# Side-chain changes in a minibinder against BAM3

The target is the leucine-rich repeat receptor-like serine/threonine-protein kinase BAM3 from Cryptomeria japonica, possibly a single domain of it.

Target sequence: MEYLDLSMNNFIGHLPKELFGLQNLRHLDLSGNYFEGEIPMDVGSVHTLNHLNLAGNEVFNSSLRWVEKLQELRYLSLESVVLNMTTWNLEATLSHIHHLHYLNLANCYLSGHIPNAIQNLTSLSHLILDENYLSSIVPSWLGNMPHLQELSLSENPSLNGDVVTVEFSDVIGAV

Starting binder: MDSFSEFLRALAERIASSDDDDGRAPFRLRIGGVALIAFRTEDGEAAAEVDNESEDPEESEEMKELFQEYADEAFREALEQ

Here is the predicted structure of the unmutated complex.
């Protein structure tokens, strides 16, 4: 089995560990269900995964170390997964998934700055970080990412206030 | 060095500098209740336009104008190098 989409159903309980024994699995979408509990490390054993969507469930994770094992990963959505961590805790993990094209960590209770490891994801086309508590500075290197097409930072209260008010006031005043 | 103006200038330079490929997609930024769309014009220059994405239309219009002015300045500066 290479493709499994169980999205937008009424499944409950823990993520089925049997799915993480499917060694040929490339695409797994469990989004939009009522799965709960911690995401098991066993997800990282499915080395063939290139597409993983766990968004819109009631799951959490205190560490994303399993992600760093998914070397073929191109699409990752953990939208609304409760991570409740500072972004510097993601630096090592993100530095290992070099082929990523799509990353969605919206509504994950993230705080801190946009992770610097993202700079090394040179294939990344979509970065969605909406609805977090990210702080103050949009890094200039994001503008240099060769394939980036979408950057979404909506609903990060500390980010909006610092970026727009200070910069525009200085520039307009000088002219 | 990590100011928003440096980000916009870097983006403008990236959009304007390619002559290898005419299939570059527009860049979309969502921040502060607005959407900024940066693209390459038919003349090969970088340009940006701001769209309204706010729940509050009055606040969004004010932010739209501010973002548009800021983007115009940053993109103009990128052309001067």
């Amino acid at each position: 089995m290479e493709y499994l989409d169980l999205s937008m159903n009424n499944f409950i309980g823990h993520l089925p560990k049997e799915l993480f024994g499917l060694q040929n699995l490339r695409h797994l979408d469990l989004s939009g269900n009522y799965f709960e509990g911690e995401i098991p490390m066993d997800v990282g054993s499915v080395h063939t995964l290139n597409h993983l969507n766990l968004a819109g469930n009631e799951v959490f994770n205190s560490s994303l170390r399993w992600v760093e094992k998914l070397q073929e990963l191109r699409y990752l959505s953990l939208e609304s997964v409760v991570l409740n961590m500072t972004t510097w805790n993601l630096e090592a993990t993100l530095s290992h998934i070099h082929h990523l094209h799509y990353l969605n960590l919206a509504n994950c209770y993230l705080s801190g700055h946009i992770p610097n490891a993202i700079q090394n994801l040179t294939s990344l086309s979509h970065l969605i970080l909406d609805e977090n508590y990210l702080s103050s500075i949009v890094p200039s290197w994001l503008g240099n990412m060769p394939h980036l097409q979408e950057l979404s930072l909506s609903e990060n209260p500390s980010l909006n206030g610092d970026v727009v008010t200070v910069e525009f006031s200085d520039v307009i005043g000088a002219v | 060095m990590d100011s928003f103006s440096e980000f916009l200038r870097a983006l403008a330079e990236r959009i304007a500098s390619s002559d290898d490929d005419d299939g570059r997609a527009p860049f979309r930024l969502r921040i502060g209740g607005v959407a900024l769309i940066a693209f390459r014009t038919e003349d090969g220059e970088a340009a940006a336009e701001v769209d309204n994405e706010s729940e509050d239309p009055e606040e969004s219009e004010e932010m739209k104008e501010l973002f548009q002015e800021y983007a115009d300045e940053a993109f103009r500066e990128a052309l001067e190098q």

Every structure and outcome here reflects a computer prediction of the interface, not a laboratory measurement.

## Trial 1: D2E/P26D

The starting binder is the reference. Its loop residue D2 has no steady target contact, and P26, in strand 1, only grazes target Q149. The pair is computed to be neutral and is not kept. The longer E2 reaches target S140 and hydrogen-bonds to it, while D26 stays marginal. An exposed bond at the chain's end probably gains little over bonding to water.

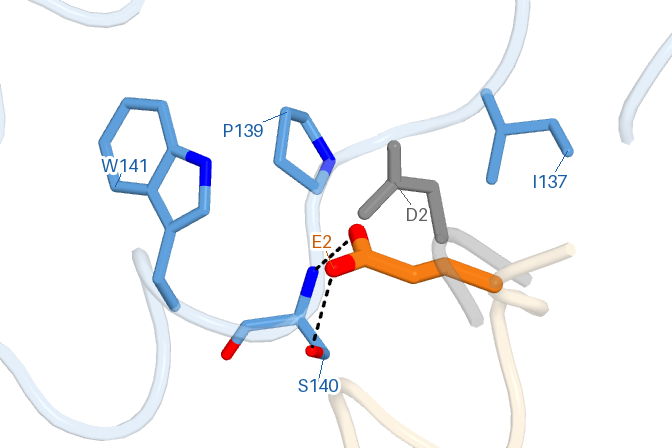
D2E near target I137, P139, S140 and W141, with the old side chain gray, the new one orange and the target's residues blue. Here and below, any dashes link polar atoms that lie close in one sampled model; the text counts only contacts that most of the models share.

## Trial 2: F27Y/F67Q

Binder F27, in strand 1, packs against target L148, Q149 and L151, while F67, in helix 2, meets target V164 and F168. Together the changes are computed to be strongly unfavorable. No reliable pose emerges. Both put polar groups into largely nonpolar contacts, and either could be responsible.

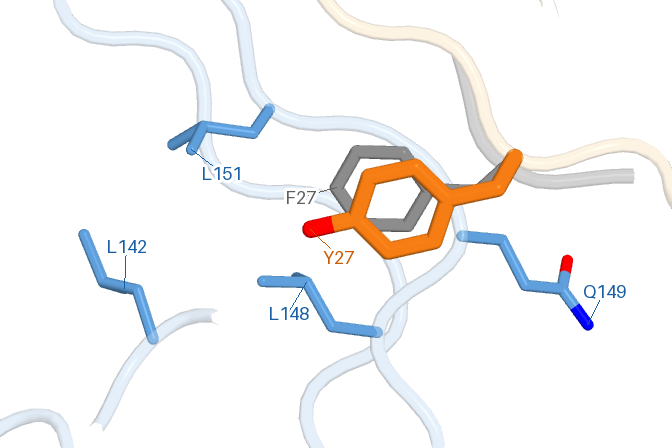
F27Y with target L142, L148, Q149 and L151.

## Trial 3: R14V/F27S

From binder helix 1, R14 hydrogen-bonds to the backbone of target M145 and L148, beside the patch that F27 covers. The computed effect is strongly unfavorable, and again the binder cannot be placed with confidence. Valine has no side-chain donor and serine little nonpolar surface, so two neighboring anchors are probably lost at once.

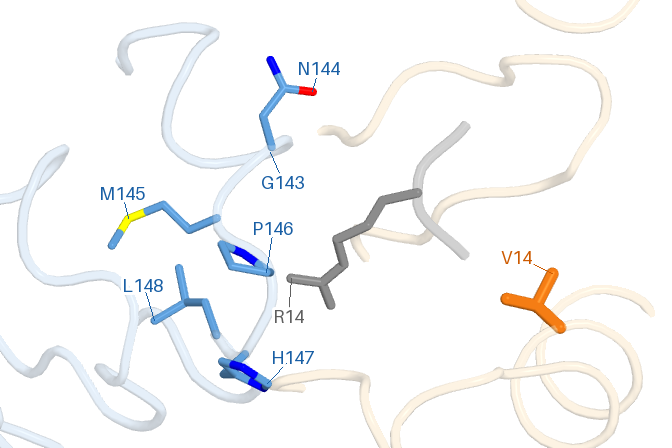
R14V beside target residues G143 through L148, with the variant overlaid on the reference pose.

## Trial 4: M1D/R30M

Binder M1 has no steady target contact. R30, in strand 1, pairs through its backbone with target L151 and L153 and hydrogen-bonds to S152. These changes are computed to make no real difference, so the reference stands. D1 stays free, while M30 keeps the pairing and packs against target E150 and S152. The backbone seems to matter more here than the charge.

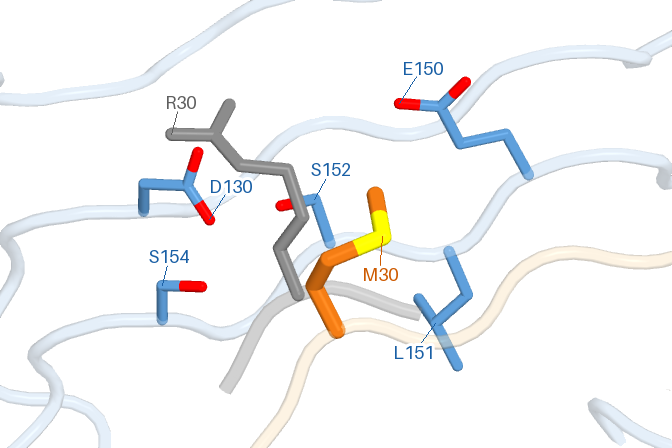
R30M near target D130, E150, L151, S152 and S154.

## Trial 5: A25F/F27L

Binder loop residue A25 rests against target Q149, which F27 also touches along with L148 and L151. This variant is computed to be unfavorable. F25 finds no steady contact, and L27 no longer reaches target L151. Thinner packing at either position could explain the loss, which new contacts from binder D2, F4 and R14 do not offset.

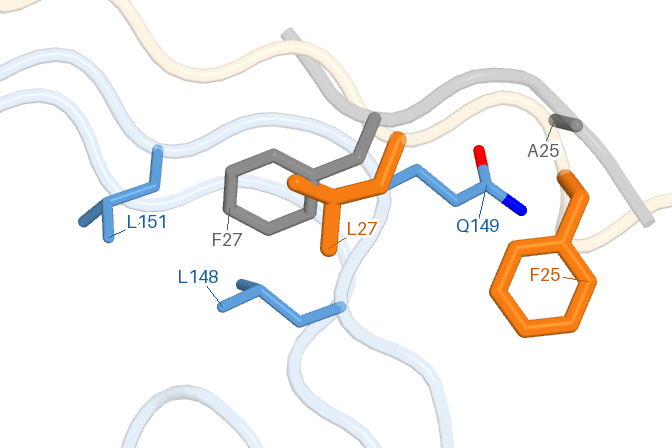
F27L and A25F with target L148, Q149 and L151.

## Trial 6: R24A/P26Y

Binder R24 sits in a loop without steady target contact, and P26 only brushes target Q149. The pair is computed to be favorable and becomes the reference. A24 lightly touches target P146, and Y26 skims L148 and Q149. Binder S3 gains a hydrogen bond to the backbone of target S140, and binder F7 trades target L151 for S140. The benefit may be indirect, perhaps because tyrosine suits a strand better than proline, but neither change is isolated.

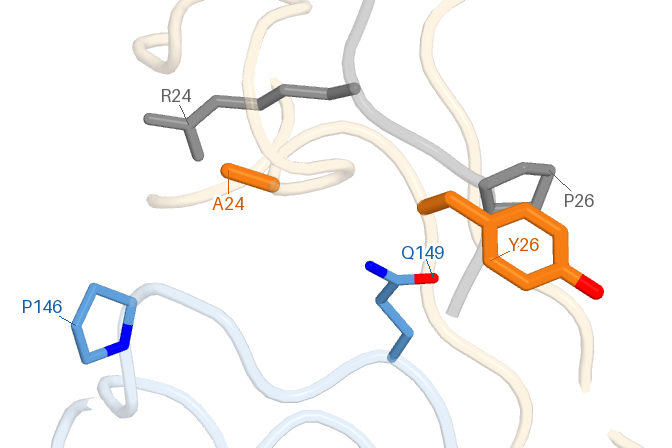
P26Y and R24A near target P146 and Q149.

## Trial 7: F27W/L66Q

Binder F27 still covers target L148, Q149 and L151, while L66, in helix 2, has no steady contact in this reference. The combination is computed to be strongly unfavorable. W27 keeps all those partners and adds a hydrogen bond to the backbone of target L148, but binder S3 loses its bond. The larger ring may shift the binder, or the polar Q66, still free of the target, may disturb the binder's own packing.

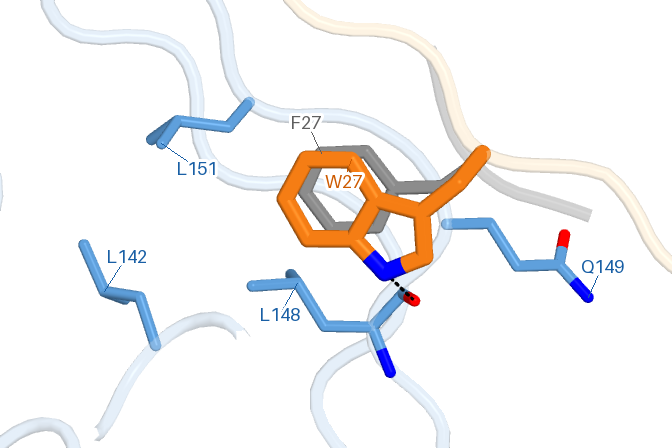
F27W with target L142, L148, Q149 and L151.

## Trial 8: F4H/L66F

Binder F4, in helix 1, lies against target V138, and L66 lacks a steady partner. Changing both is computed to be strongly unfavorable. H4 contacts target I137 instead, and the neighboring S3 bond disappears, although binder F66 and F67 both reach target F168. Histidine is plausibly too polar for the valine, though crowding by F66 could also contribute.

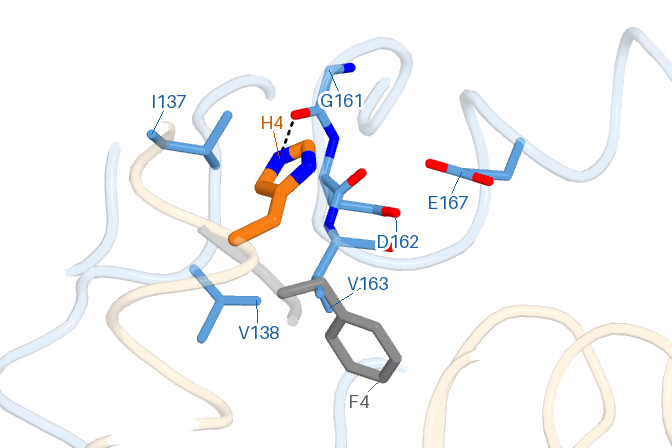
F4H near target I137, V138, G161, D162, V163 and E167.

## Trial 9: E6R/F67L

Binder E6, in helix 1, grazes target S140, and F67 now packs against target V163. The result is computed to be favorable, and both changes enter the reference. R6 remains peripheral and L67 has no steady target contact, so the contacts do not explain the gain. Less negative charge on this acidic binder, or an easier fit within its core, might help.

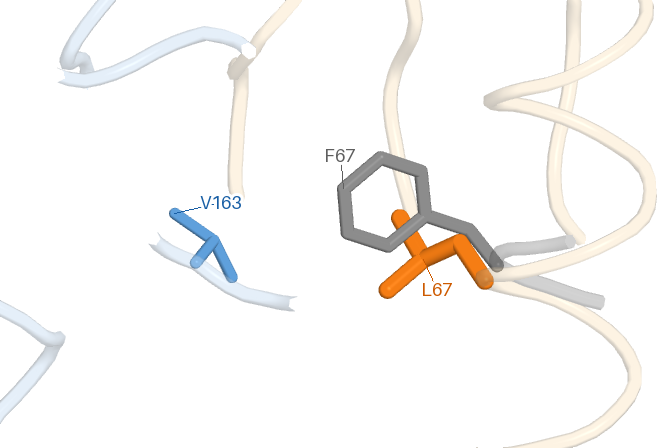
F67L with target V163.

## Trial 10: R14Y/D22L

Binder R14 bonds to the backbone of target M145 and L148 and packs against P146. In a binder loop, the backbone of D22 bonds to target Q149. Replacing them is computed to be strongly unfavorable. Y14 engages only target P146, L22 loses contact, and binder S3 and I31 also lose their partners. Tyrosine's lone hydroxyl probably cannot replace arginine's several donors, though D22L may share the cost.

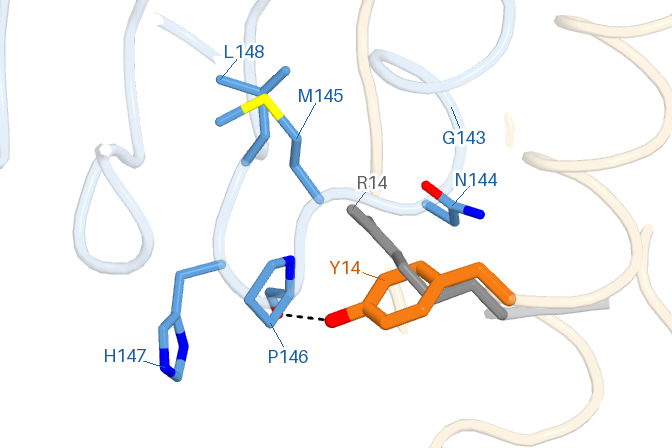
R14Y beside target residues G143 through L148.

## Trial 11: L11M/F27S

Binder L11, in helix 1, just reaches target G143, while F27 spans target L148, Q149 and L151. A strongly unfavorable effect is computed. M11 stays marginal, and S27 gives up the ring's packing for a hydrogen bond to the backbone of target L148. That lost nonpolar cover is the likelier cause, although L11M is not tested alone.

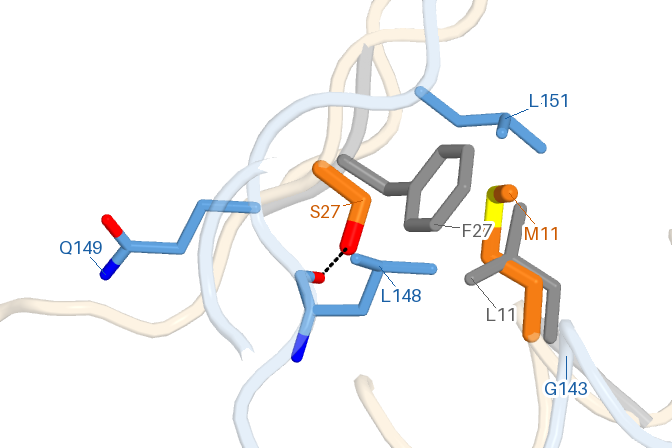
F27S and L11M with target G143, L148, Q149 and L151.

## Trial 12: D2S/G23P

Binder D2 has no steady contact, and loop residue G23 only skims target Q149. The computed outcome is neutral, leaving the reference as it is. S2 and P23 behave like their predecessors, suggesting that this loop position can accept proline's rigidity.

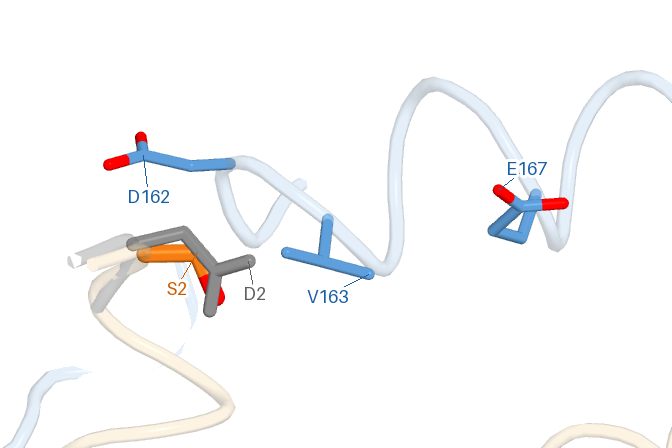
D2S near target D162, V163 and E167.

## Trial 13: D2S/K64R

Neither binder D2 nor K64, in helix 2, steadily touches the target. This pair is computed to be neutral and is not carried forward. S2 brushes target E167, R64 stays clear, and binder I31 loses target L159. Mild changes outside the main contact surface apparently matter little.

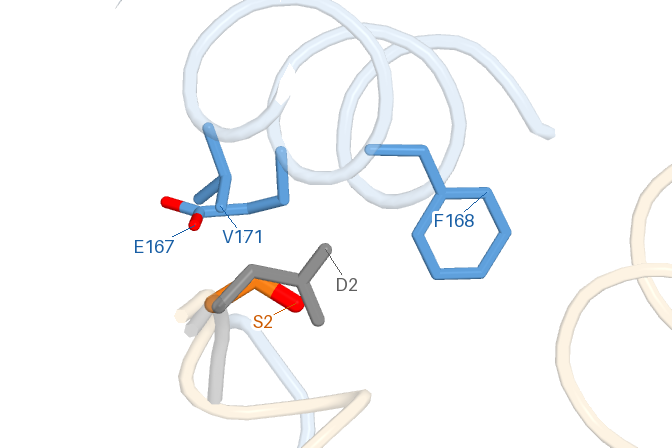
D2S near target E167, F168 and V171.

## Trial 14: A10G/R28D

Binder A10, in helix 1, packs against target G143, and R28, in strand 1, pairs through its backbone with target Q149 and L151. The changes are computed to be unfavorable. G10 makes only glancing contact, while D28 keeps the pairing but brings a negative charge close to target E150. Repulsion, lost packing and the poor fit of these residues to helix and strand could all contribute.

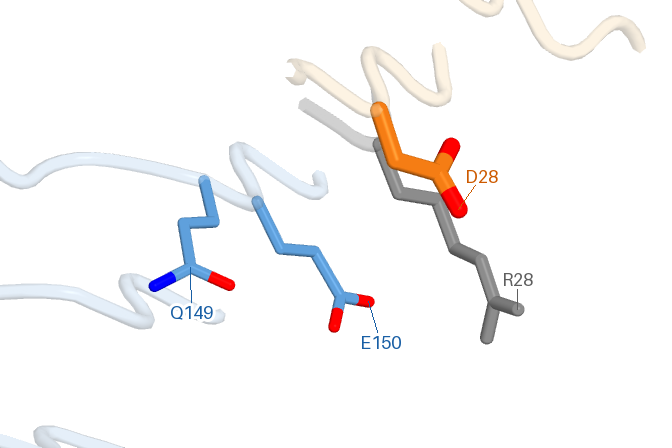
R28D with target Q149 and E150.

## Trial 15: G23W/L29I

Binder G23 grazes target Q149, and L29, in strand 1, packs against target L151. This combination is computed to be strongly unfavorable. Yet W23 gains packing and a backbone hydrogen bond with target Q149, and I29 still meets L151, so the contacts leave the result unexplained. Strain from a bulky loop residue or from isoleucine's branching is possible.

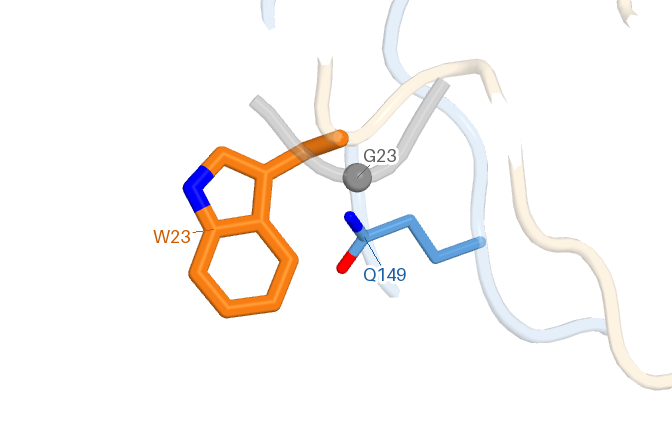
G23W with target Q149.

## Trial 16: F27L/L29I

Binder F27 and L29 both lean on target L151, with F27 also covering L148 and Q149. The computed effect is unfavorable. I29 keeps its contact, but L27 touches target E150 in place of L151. As in trial 5, leucine seems to cover this patch less fully than phenylalanine, though L29I may add to the loss.

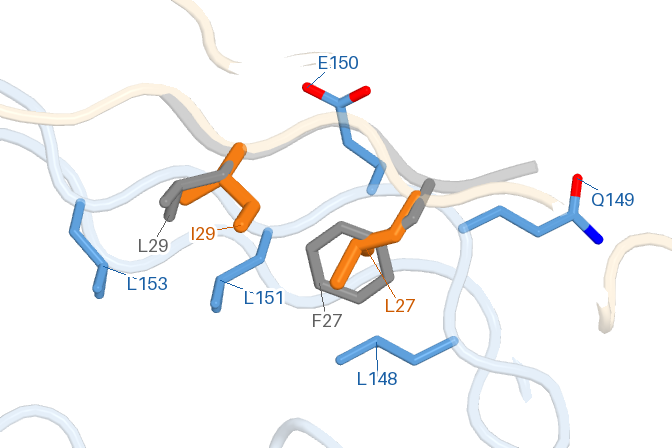
F27L and L29I with target L148, Q149, E150, L151 and L153.

## Trial 17: F4M/R28G

Binder F4 contacts target V138, and the backbone of R28 pairs with target Q149 and L151. The variant is computed to be unfavorable. M4 keeps target V138 and adds V163, and G28 preserves the pairing. Glycine, like aspartate, may support the strand less well than arginine, but the flexible methionine could also cost something.

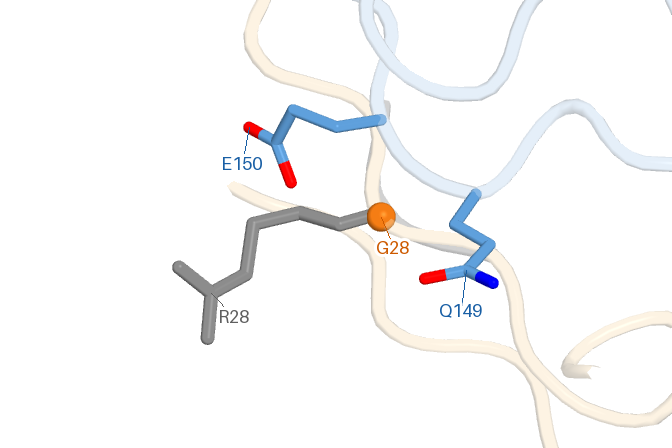
R28G with target Q149 and E150.

## The resulting design

The best design is the reference from trial 9, carrying E6R/R24A/P26Y/F67L. It is computed to be far more favorable than the start, with a confidently predicted interface.

Final binder: MDSFSRFLRALAERIASSDDDDGAAYFRLRIGGVALIAFRTEDGEAAAEVDNESEDPEESEEMKELLQEYADEAFREALEQ

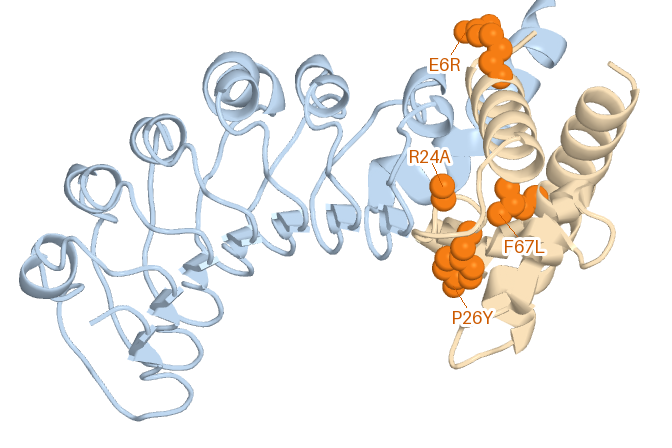
The whole final complex, with the target pale blue, the binder pale orange and side chains that differ from the start as orange spheres.

## What the predictions favor

The predictions favor a binder strand paired with target Q149, L151 and L153 through the backbone of R28 and R30. Position 28 does best as arginine, while 30 accepts methionine, although R30 forms a salt bridge with target E150 in the final model. Nonpolar side chains complete this surface: binder F27 on target L148, Q149 and L151, L29 on L151, and I31 on L153 and L159.

Binder helix 1 supplies the other main contacts. The models favor the aromatic F4 and F7 against target V138, a small A10 against G143, and R14 donating hydrogen bonds to the backbone of M145 and L148. Binder S3 and D22 add polar contacts, and L66 meets target F168.

The gains come from paired changes at the margins, and binder positions 1, 2 and 64 tolerate the substitutions tried. Every variant replacing binder F4, R14, F27, R28 or L29 is computed to be unfavorable, though always alongside another change. The predictions therefore argue against replacing those residues, placing an acid beside target E150, or trading nonpolar packing for an extra hydrogen bond.